Designing a minibinder against Desulfoluna 8-oxo-dGTP diphosphatase

The binder covers a patch of Desulfoluna 8-oxo-dGTP diphosphatase where a helix lies beside short stretches of strand and loop. Here a few hydrophobic side chains sit among polar and charged ones.

Target sequence: MLTVAAALIRKEDKILVARHRPGTRHAGRWEFPGGKVEAGETPEEAIVREIQEELGILTTVSAFFGESIAHTETSDIRLLVFELAWDSGDLAPTDHDRIDWVRPEDLLSYDLLEPDQPIARQYMDREEPQAS

Starting binder, 76 residues: MTEEELKRLLEEMSMPEGREFMFELIEEFKKSKDEEDRRQAKSLEILVKNMGNNEKTFRMLQREIPKLLRRIKARQ

Backbone model:
Amino acid sequence: MLTVAAALIRKEDKILVARHRPGTRHAGRWEFPGGKVEAGETPEEAIVREIQEELGILTTVSAFFGESIAHTETSDIRLLVFELAWDSGDLAPTDHDRIDWVRPEDLLSYDLLEPDQPIARQYMDREEPQAS
Amino acid sequence: MTEEELKRLLEEMSMPEGREFMFELIEEFKKSKDEEDRRQAKSLEILVKNMGNNEKTFRMLQREIPKLLRRIKARQ
Repeated sequence: MLTVAAALIRKEDKILVARHRPGTRHAGRWEFPGGKVEAGETPEEAIVREIQEELGILTTVSAFFGESIAHTETSDIRLLVFELAWDSGDLAPTDHDRIDWVRPEDLLSYDLLEPDQPIARQYMDREEPQAS
Repeated sequence: MTEEELKRLLEEMSMPEGREFMFELIEEFKKSKDEEDRRQAKSLEILVKNMGNNEKTFRMLQREIPKLLRRIKARQ
């Protein structure tokens, strides 16, 4: 079982999604950014570190959102998802070639990785459309 | 000490000196009565612990730690 932390980073009513750069295993597909939880760190520590490494920004964990378990050919992945507040910094992606800010209702129009799809659905359900 | 004074002080330090001083500042920030200040201090601490020889991270911390100081002082 591999534990991965991922981030829901909100800016106003939109959520950050990131596209994997060419030449990677998931090239052209989108995710909520994150990475493996390493030995000796908590998932909350891992996601703050990973977001700074991958996107160059300072964030704080505001809440645990949920988890998703994905079954792969070789191992299970436990995805732990946190809501992060963007405290400061300018986006400087290193592992991704595109960043989009996406309204909840549009998340599933993106080609998200399989583990991220349940998270997108859960988030959309929580953020029901407001009455006109 | 103002945000600008602290920023300039940190810019004059080597990375090992700066790292040690940043830990000292963060321990003071953790004493803030405001929960959000303490959360930001914890996030900054994570970055200081993991900065290693990464000059980009060091420069970010040189900007962000003084900003938290200003915010904490503004509450007093």

The target's helix presents Glu45, Val48, Arg49 and Gln52. A loop through Gly56 and Ile57 leads into a strand bearing Leu58, Thr59 and Thr60, and another strand supplies Asp87 and Ser88. The binder meets this surface with its helices 3 and 4.

Nothing here is measured: the structures and effects on binding are a prediction model's presumably reasonable guesses. Each mutant is made from, and compared with, the best design so far, called the current lead.

1. Q: On binder helix 3, Gln40 rests on the target's Thr60 and Asp87, Leu44 on its Leu58, and Leu47 on its Gln52 and Leu58. What follows from changing glutamine 40 to asparagine, leucine 44 to alanine and leucine 47 to phenylalanine? A: Predicted affinity falls, and the binder has no reliable placement. Shrinking one leucine while enlarging the other may spoil the fit around target Leu58.

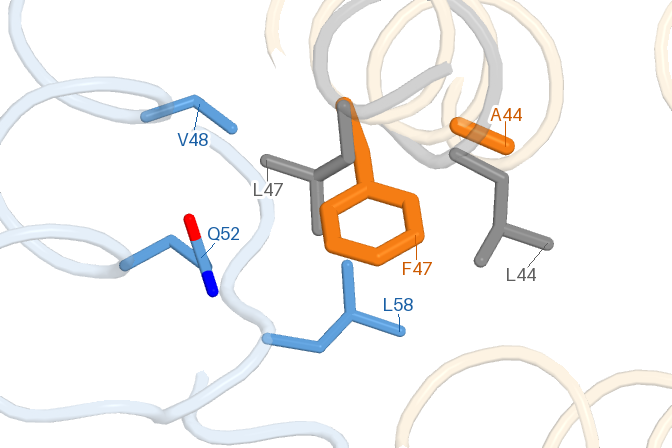
Leucine 47 to phenylalanine and leucine 44 to alanine are overlaid on the earlier pose, with old side chains gray, new ones orange, and target Val48, Gln52 and Leu58 blue. Throughout, dashed lines are the polar contacts of just the one model drawn; the text goes by what most predictions agree on, which may be fewer bonds.

2. Q: Binder Asn50 touches target Arg49, while Glu64, on binder helix 4, touches target Leu58 and hydrogen bonds to Ser88. What about asparagine 50 to serine with glutamate 64 to arginine? A: The mutant ranks worse, and its contacts are uncertain. Arginine cannot accept a hydrogen bond as glutamate does, which could break the link to target Ser88, though neither edit is tested alone.

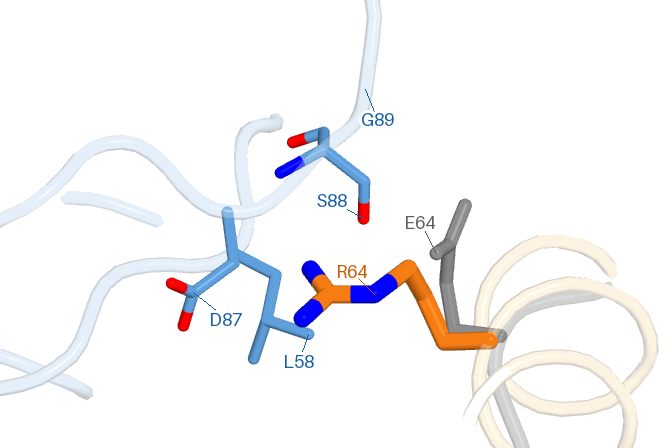
Glutamate 64 to arginine is overlaid on the earlier pose near target Leu58, Asp87 and Ser88.

3. Q: Binder Ile46 lies against Glu45 and Val48 of the target helix, and binder Leu47 against target Gln52 and Leu58. How does isoleucine 46 to tryptophan fare with leucine 47 to alanine? A: Predicted affinity is lower, with no dependable pose. Tryptophan may crowd the target helix, while alanine probably leaves a gap beside it.

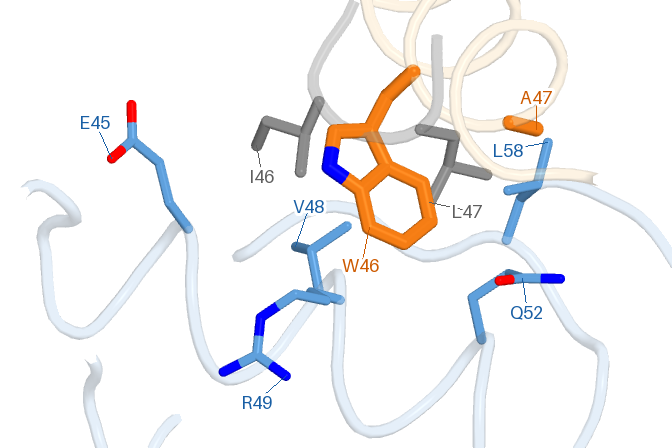
Isoleucine 46 to tryptophan and leucine 47 to alanine appear with target Glu45, Val48, Gln52 and Leu58.

4. Q: On helix 3, binder Arg39 grazes target Thr60 and Val61, and binder Ser43 hydrogen bonds to the backbone of target Thr59. What do arginine 39 to tyrosine and serine 43 to tryptophan do? A: The pair ranks worse, and the docking is unresolved. A serine reaching the backbone implies a close approach, probably too close for tryptophan.

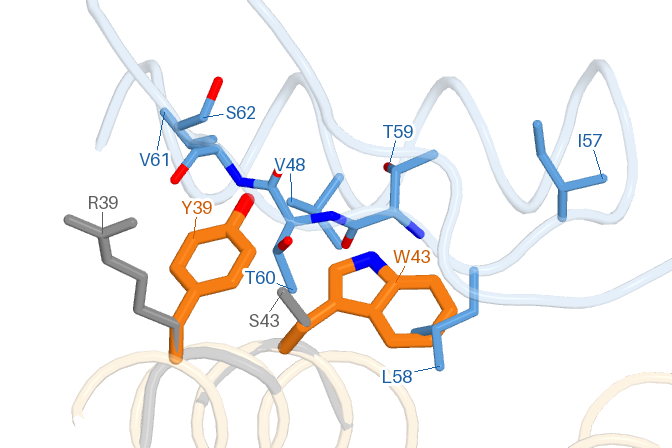
Serine 43 to tryptophan and arginine 39 to tyrosine are superimposed on the earlier pose beside target Thr59, Thr60 and Val61.

5. Q: Binder Leu6 in helix 1, Asn53 in a loop and Lys67 in helix 4 make no lasting target contact. What comes of leucine 6 to alanine, asparagine 53 to aspartate and lysine 67 to glutamate? A: Predicted affinity is about the same, and the edits are not kept. The new residues also stay off the target, which may explain why the added negative charge is tolerated.

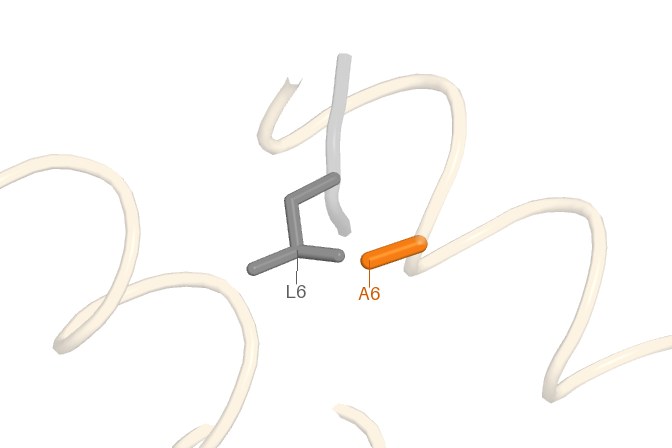
Leucine 6 to alanine is shown, with no target residue near enough to draw.

6. Q: Binder Arg39 brushes target Thr60 and Val61, and binder Glu64 meets target Leu58 and Ser88. What if both charges reverse, through arginine 39 to glutamate and glutamate 64 to lysine? A: Predicted affinity falls, and no clear pose emerges. Net charge is unchanged, so local chemistry seems to matter: lysine, like arginine, cannot replace glutamate as an acceptor.

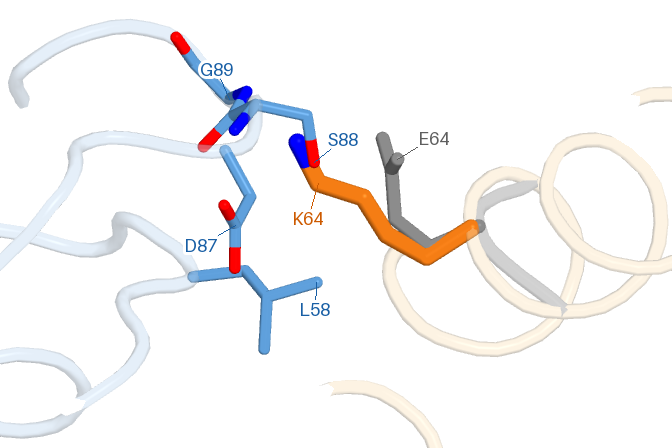
Glutamate 64 to lysine is overlaid on the earlier pose by target Leu58, Asp87 and Ser88.

7. Q: Binder Arg39 skims target Thr60 and Val61, while binder Leu44 presses on target Leu58. How do arginine 39 to leucine and leucine 44 to threonine compare with the current lead? A: They rank worse, leaving the interface ill defined. Threonine is shorter and more polar than leucine and may cover target Leu58 poorly.

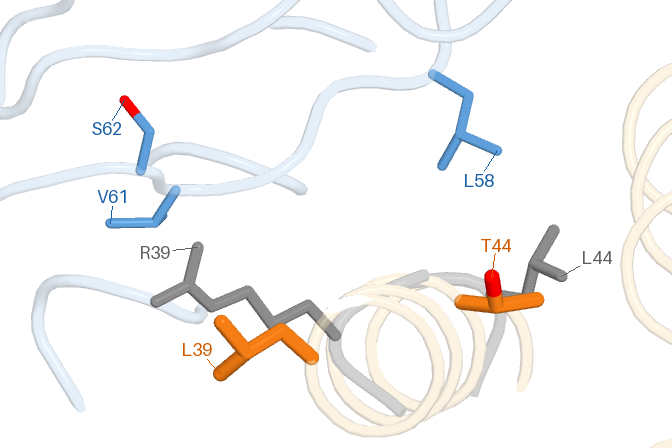
Arginine 39 to leucine and leucine 44 to threonine appear with target Leu58, Val61 and Ser62.

8. Q: Binder Arg39 lightly contacts target Thr60 and Val61, and binder Ile46 sits on target Glu45 and Val48. What happens with arginine 39 to histidine and isoleucine 46 to leucine? A: The mutant's predicted affinity is lower, and there are no trustworthy contacts to explain it. Isoleucine's branching may matter, or the arginine may contribute more than its light touch suggests.

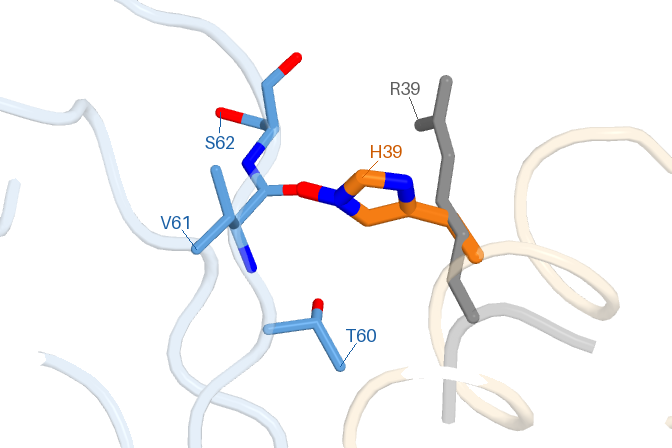
Arginine 39 to histidine is shown beside target Thr60, Val61 and Ser62.

9. Q: Binder Leu44 and Glu64 both touch target Leu58, and the glutamate also bonds to target Ser88. Where do leucine 44 to glutamine and glutamate 64 to alanine leave the design? A: It ranks worse and cannot be placed with confidence. Glutamine would bring a polar amide against a hydrophobic residue, and alanine's side chain cannot hydrogen bond; either could be responsible.

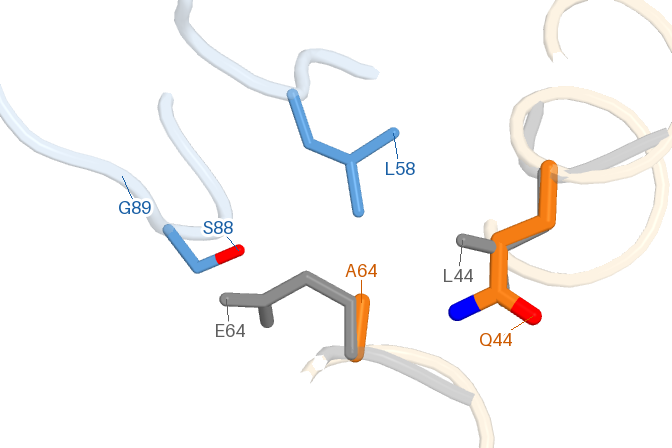
Glutamate 64 to alanine and leucine 44 to glutamine are overlaid on the earlier pose near target Leu58 and Ser88.

10. Q: Binder Gln40 contacts target Thr60 and Asp87, and binder Ile46 contacts target Glu45 and Val48. What is the effect of glutamine 40 to serine with isoleucine 46 to aspartate? A: Predicted affinity falls, with the pose in doubt. Aspartate plausibly gives up hydrophobic contact with target Val48 while repelling Glu45.

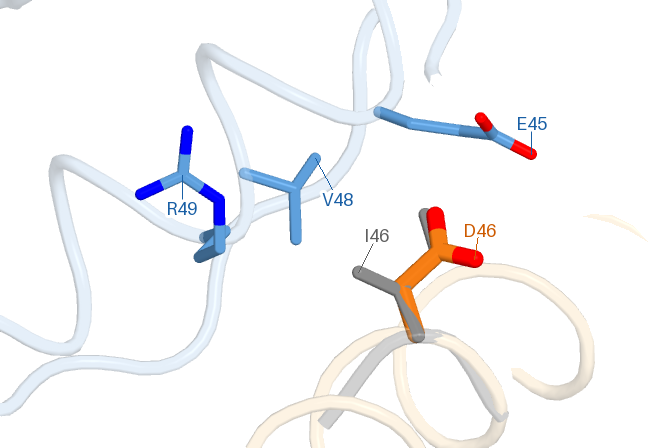
Isoleucine 46 to aspartate is superimposed on the earlier pose by target Glu45, Val48 and Arg49.

11. Q: Binder Leu44 leans on target Leu58, and binder Asn50 on target Arg49. What if both grow, by leucine 44 to tryptophan and asparagine 50 to glutamine? A: This mutant ranks worse and finds no settled position. The extra bulk may keep helix 3 from seating on the target.

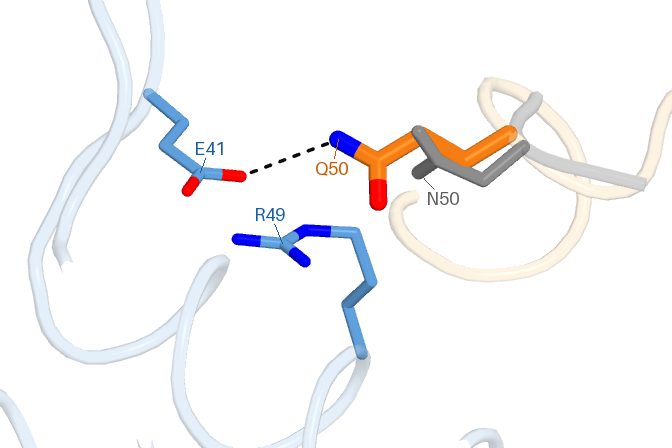
Asparagine 50 to glutamine appears with target Glu41 and Arg49.

12. Q: On helix 4, binder Lys56 just reaches target Ala92, and binder Thr57 hydrogen bonds to target Gln52. What results from lysine 56 to isoleucine and threonine 57 to glutamate? A: Predicted affinity is lower, so the starting design remains the current lead. The new contacts are unclear, but glutamate may be too long to reproduce threonine's hydrogen bond.

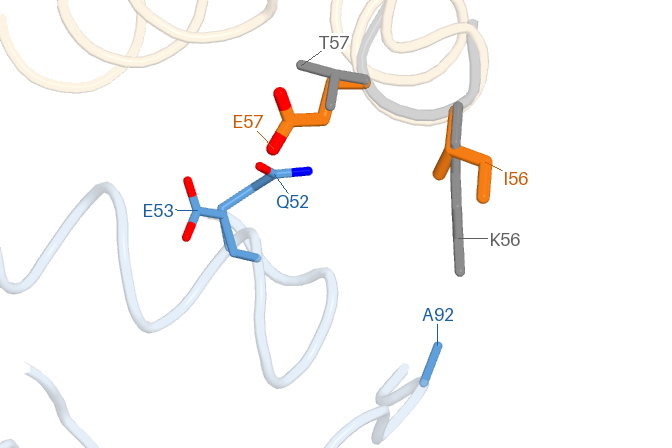
Threonine 57 to glutamate and lysine 56 to isoleucine are overlaid on the earlier pose near target Gln52, Glu53 and Ala92.

13. Q: Binder Pro16, in helix 2, has no steady partner on the target; Gln40 touches the target's Thr60 and Asp87, and Met60, in helix 4, its Ile57 and Leu58. What about proline 16 to alanine, glutamine 40 to isoleucine and methionine 60 to phenylalanine? A: Predicted affinity rises sharply, and this mutant becomes the current lead. Phe60 spans target Gln52, Gly56, Ile57 and Leu58, Ile40 retains only target Asp87, and Ala16 stays off the interface. Binder Leu47 gains target Val48, both it and Glu64 lose target Leu58, and binder Glu36 comes near the like charge of target Asp87. The flat ring probably fits well over the glycine-containing loop, though the edits share the credit.

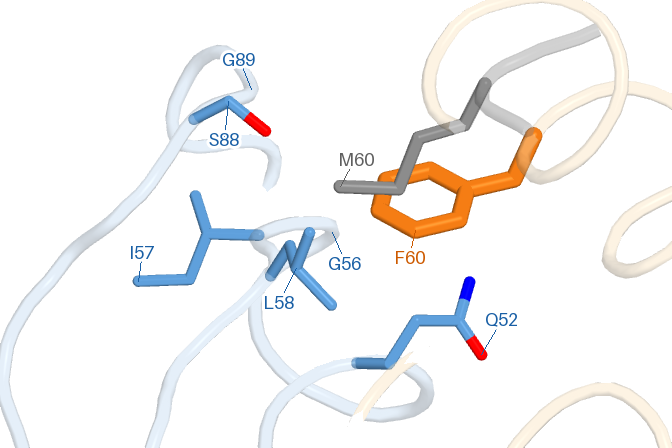
Methionine 60 to phenylalanine is shown with target Gln52, Gly56, Ile57 and Leu58.

14. Q: Binder Ser43 bonds to the target's Thr59 backbone and Glu64 to its Ser88, while the binder's own Val48, in helix 3, has no regular target contact. How do serine 43 to arginine, valine 48 to isoleucine and glutamate 64 to glutamine fare? A: The mutant ranks far worse, without a credible pose. Arginine likely cannot fit where serine does, and neutral glutamine may be a poorer partner for target Ser88.

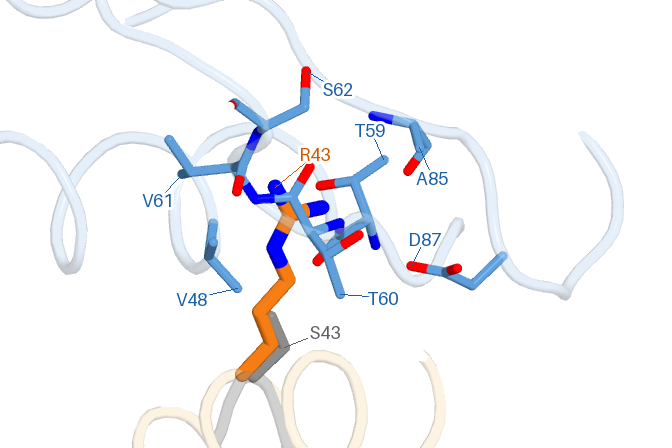
Serine 43 to arginine is overlaid on the earlier pose near target Thr59, Thr60 and Val61.

15. Q: Binder Ile40 touches target Asp87, and binder Phe60 covers target Gln52 and Gly56 through Leu58. What happens on reverting isoleucine 40 to glutamine and phenylalanine 60 to methionine? A: Predicted affinity falls steeply, and the placement becomes unreliable. Binder Ala16 is still present, so it does not account for the earlier gain alone. That gain appears to need Ile40, Phe60 or both.

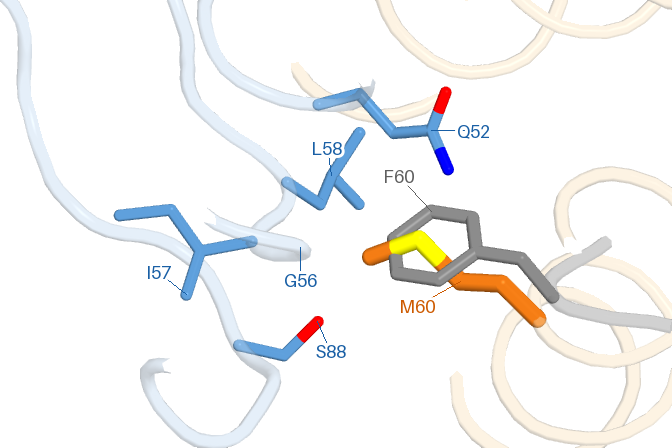
Phenylalanine 60 to methionine appears beside target Gln52, Gly56, Ile57 and Leu58.

16. Q: Binder Phe21, in helix 2, makes no consistent target contact, and binder Asn50 lies on target Arg49. What do phenylalanine 21 to tyrosine and asparagine 50 to serine bring? A: Predicted affinity is higher, and both edits join the current lead. Ser50 still touches target Arg49 and Tyr21 gains no partner, so the contacts do not explain the improvement. The same serine appears in mutant 2, which suggests that the loss there comes from glutamate 64 to arginine, although the backgrounds differ.

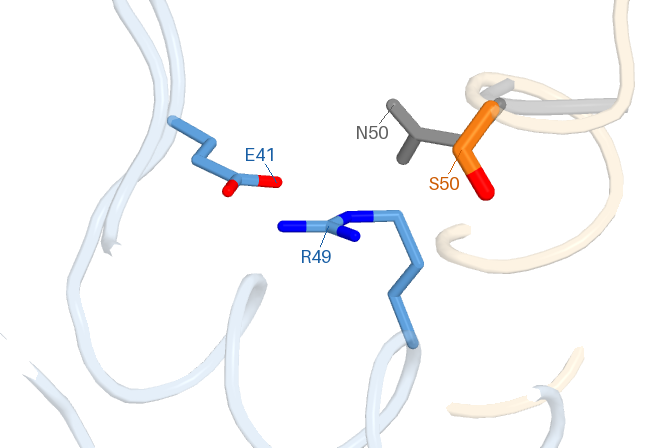
Asparagine 50 to serine is shown with target Glu41 and Arg49.

17. Q: Neither binder Phe29 in helix 2 nor Ile72 in helix 4 steadily touches the target. What follows from phenylalanine 29 to methionine and isoleucine 72 to alanine? A: The mutant ranks better and takes over as the current lead. The new residues also stay clear of the target, yet binder Leu47 regains target Leu58, binder Thr57 settles against target Gln52, and binder Leu68 meets target Ser88. Binder Arg39 loses its contact with target Thr60. The smaller side chains may let the helices shift, affecting the interface indirectly.

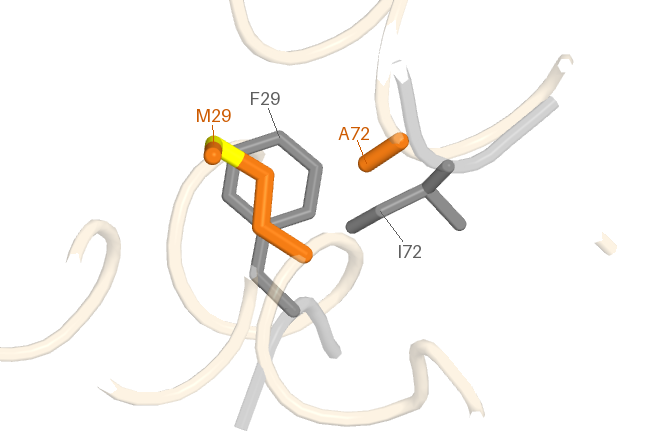
Phenylalanine 29 to methionine and isoleucine 72 to alanine are shown, with no target residue close enough to include.

18. Q: Binder Leu47 now touches the target's Val48, Gln52 and Leu58, Phe60 its Gln52 and Gly56 through Leu58, and Leu68, in helix 4, its Ser88. What comes of leucine 47 to glycine, phenylalanine 60 to asparagine and leucine 68 to lysine? A: Predicted affinity is far lower, no convincing pose remains, and the edits are dropped. Together they probably strip away much of the hydrophobic contact, and glycine may also loosen helix 3.

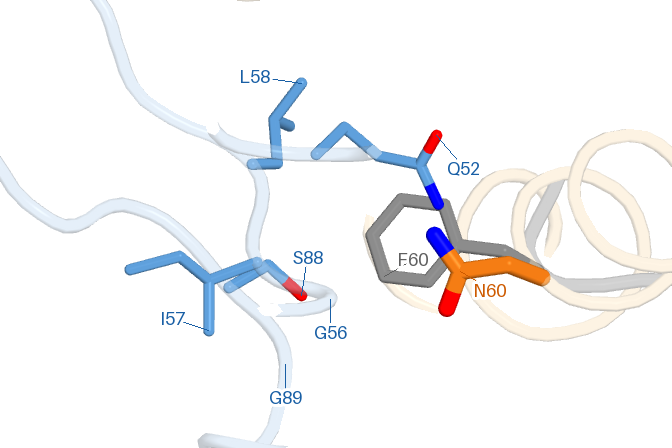
Phenylalanine 60 to asparagine is overlaid on the earlier pose by target Gln52, Gly56, Ile57 and Leu58.

The best design overall is mutant 17, which ranks far better than the start and has a confidently predicted interface. It carries Ala16, Ile40 and Phe60 from mutant 13, Tyr21 and Ser50 from mutant 16, and its own Met29 and Ala72.

Final sequence: MTEEELKRLLEEMSMAEGREYMFELIEEMKKSKDEEDRRIAKSLEILVKSMGNNEKTFRFLQREIPKLLRRAKARQ

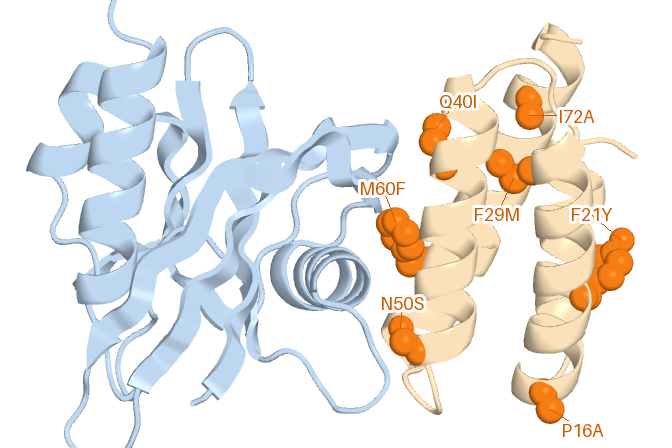
The whole final complex is shown with the target pale blue, the binder pale orange, and side chains that differ from the start as orange spheres.

What, then, does this target want from a binder? The predictions favor a hydrophobic center: binder Leu44 and Leu47 against target Leu58, binder Ile46 against target Glu45 and Val48, and an aromatic ring at binder position 60 across target Gln52, Gly56, Ile57 and Leu58. The largest predicted gain comes with that ring and binder Ile40, which rests on target Asp87.

Around this center, they favor small hydroxyl side chains at binder positions 43 and 57, bonding to the target's Thr59 backbone and Gln52 respectively. They also favor binder Glu64 bonding to target Ser88, with binder Leu68 alongside. A small polar residue at binder position 50 suits target Arg49, and edits away from the interface can help too.

The predictions disfavor mutants with bulk at binder position 43, an acid facing target Glu45, or a replacement for binder Glu64, as well as those that shrink, enlarge or add polarity at binder Leu44 or Leu47. Every mutant replacing binder Arg39 also ranks worse, despite its marginal contact. Because the edits always come in groups, each preference for a single position remains an inference.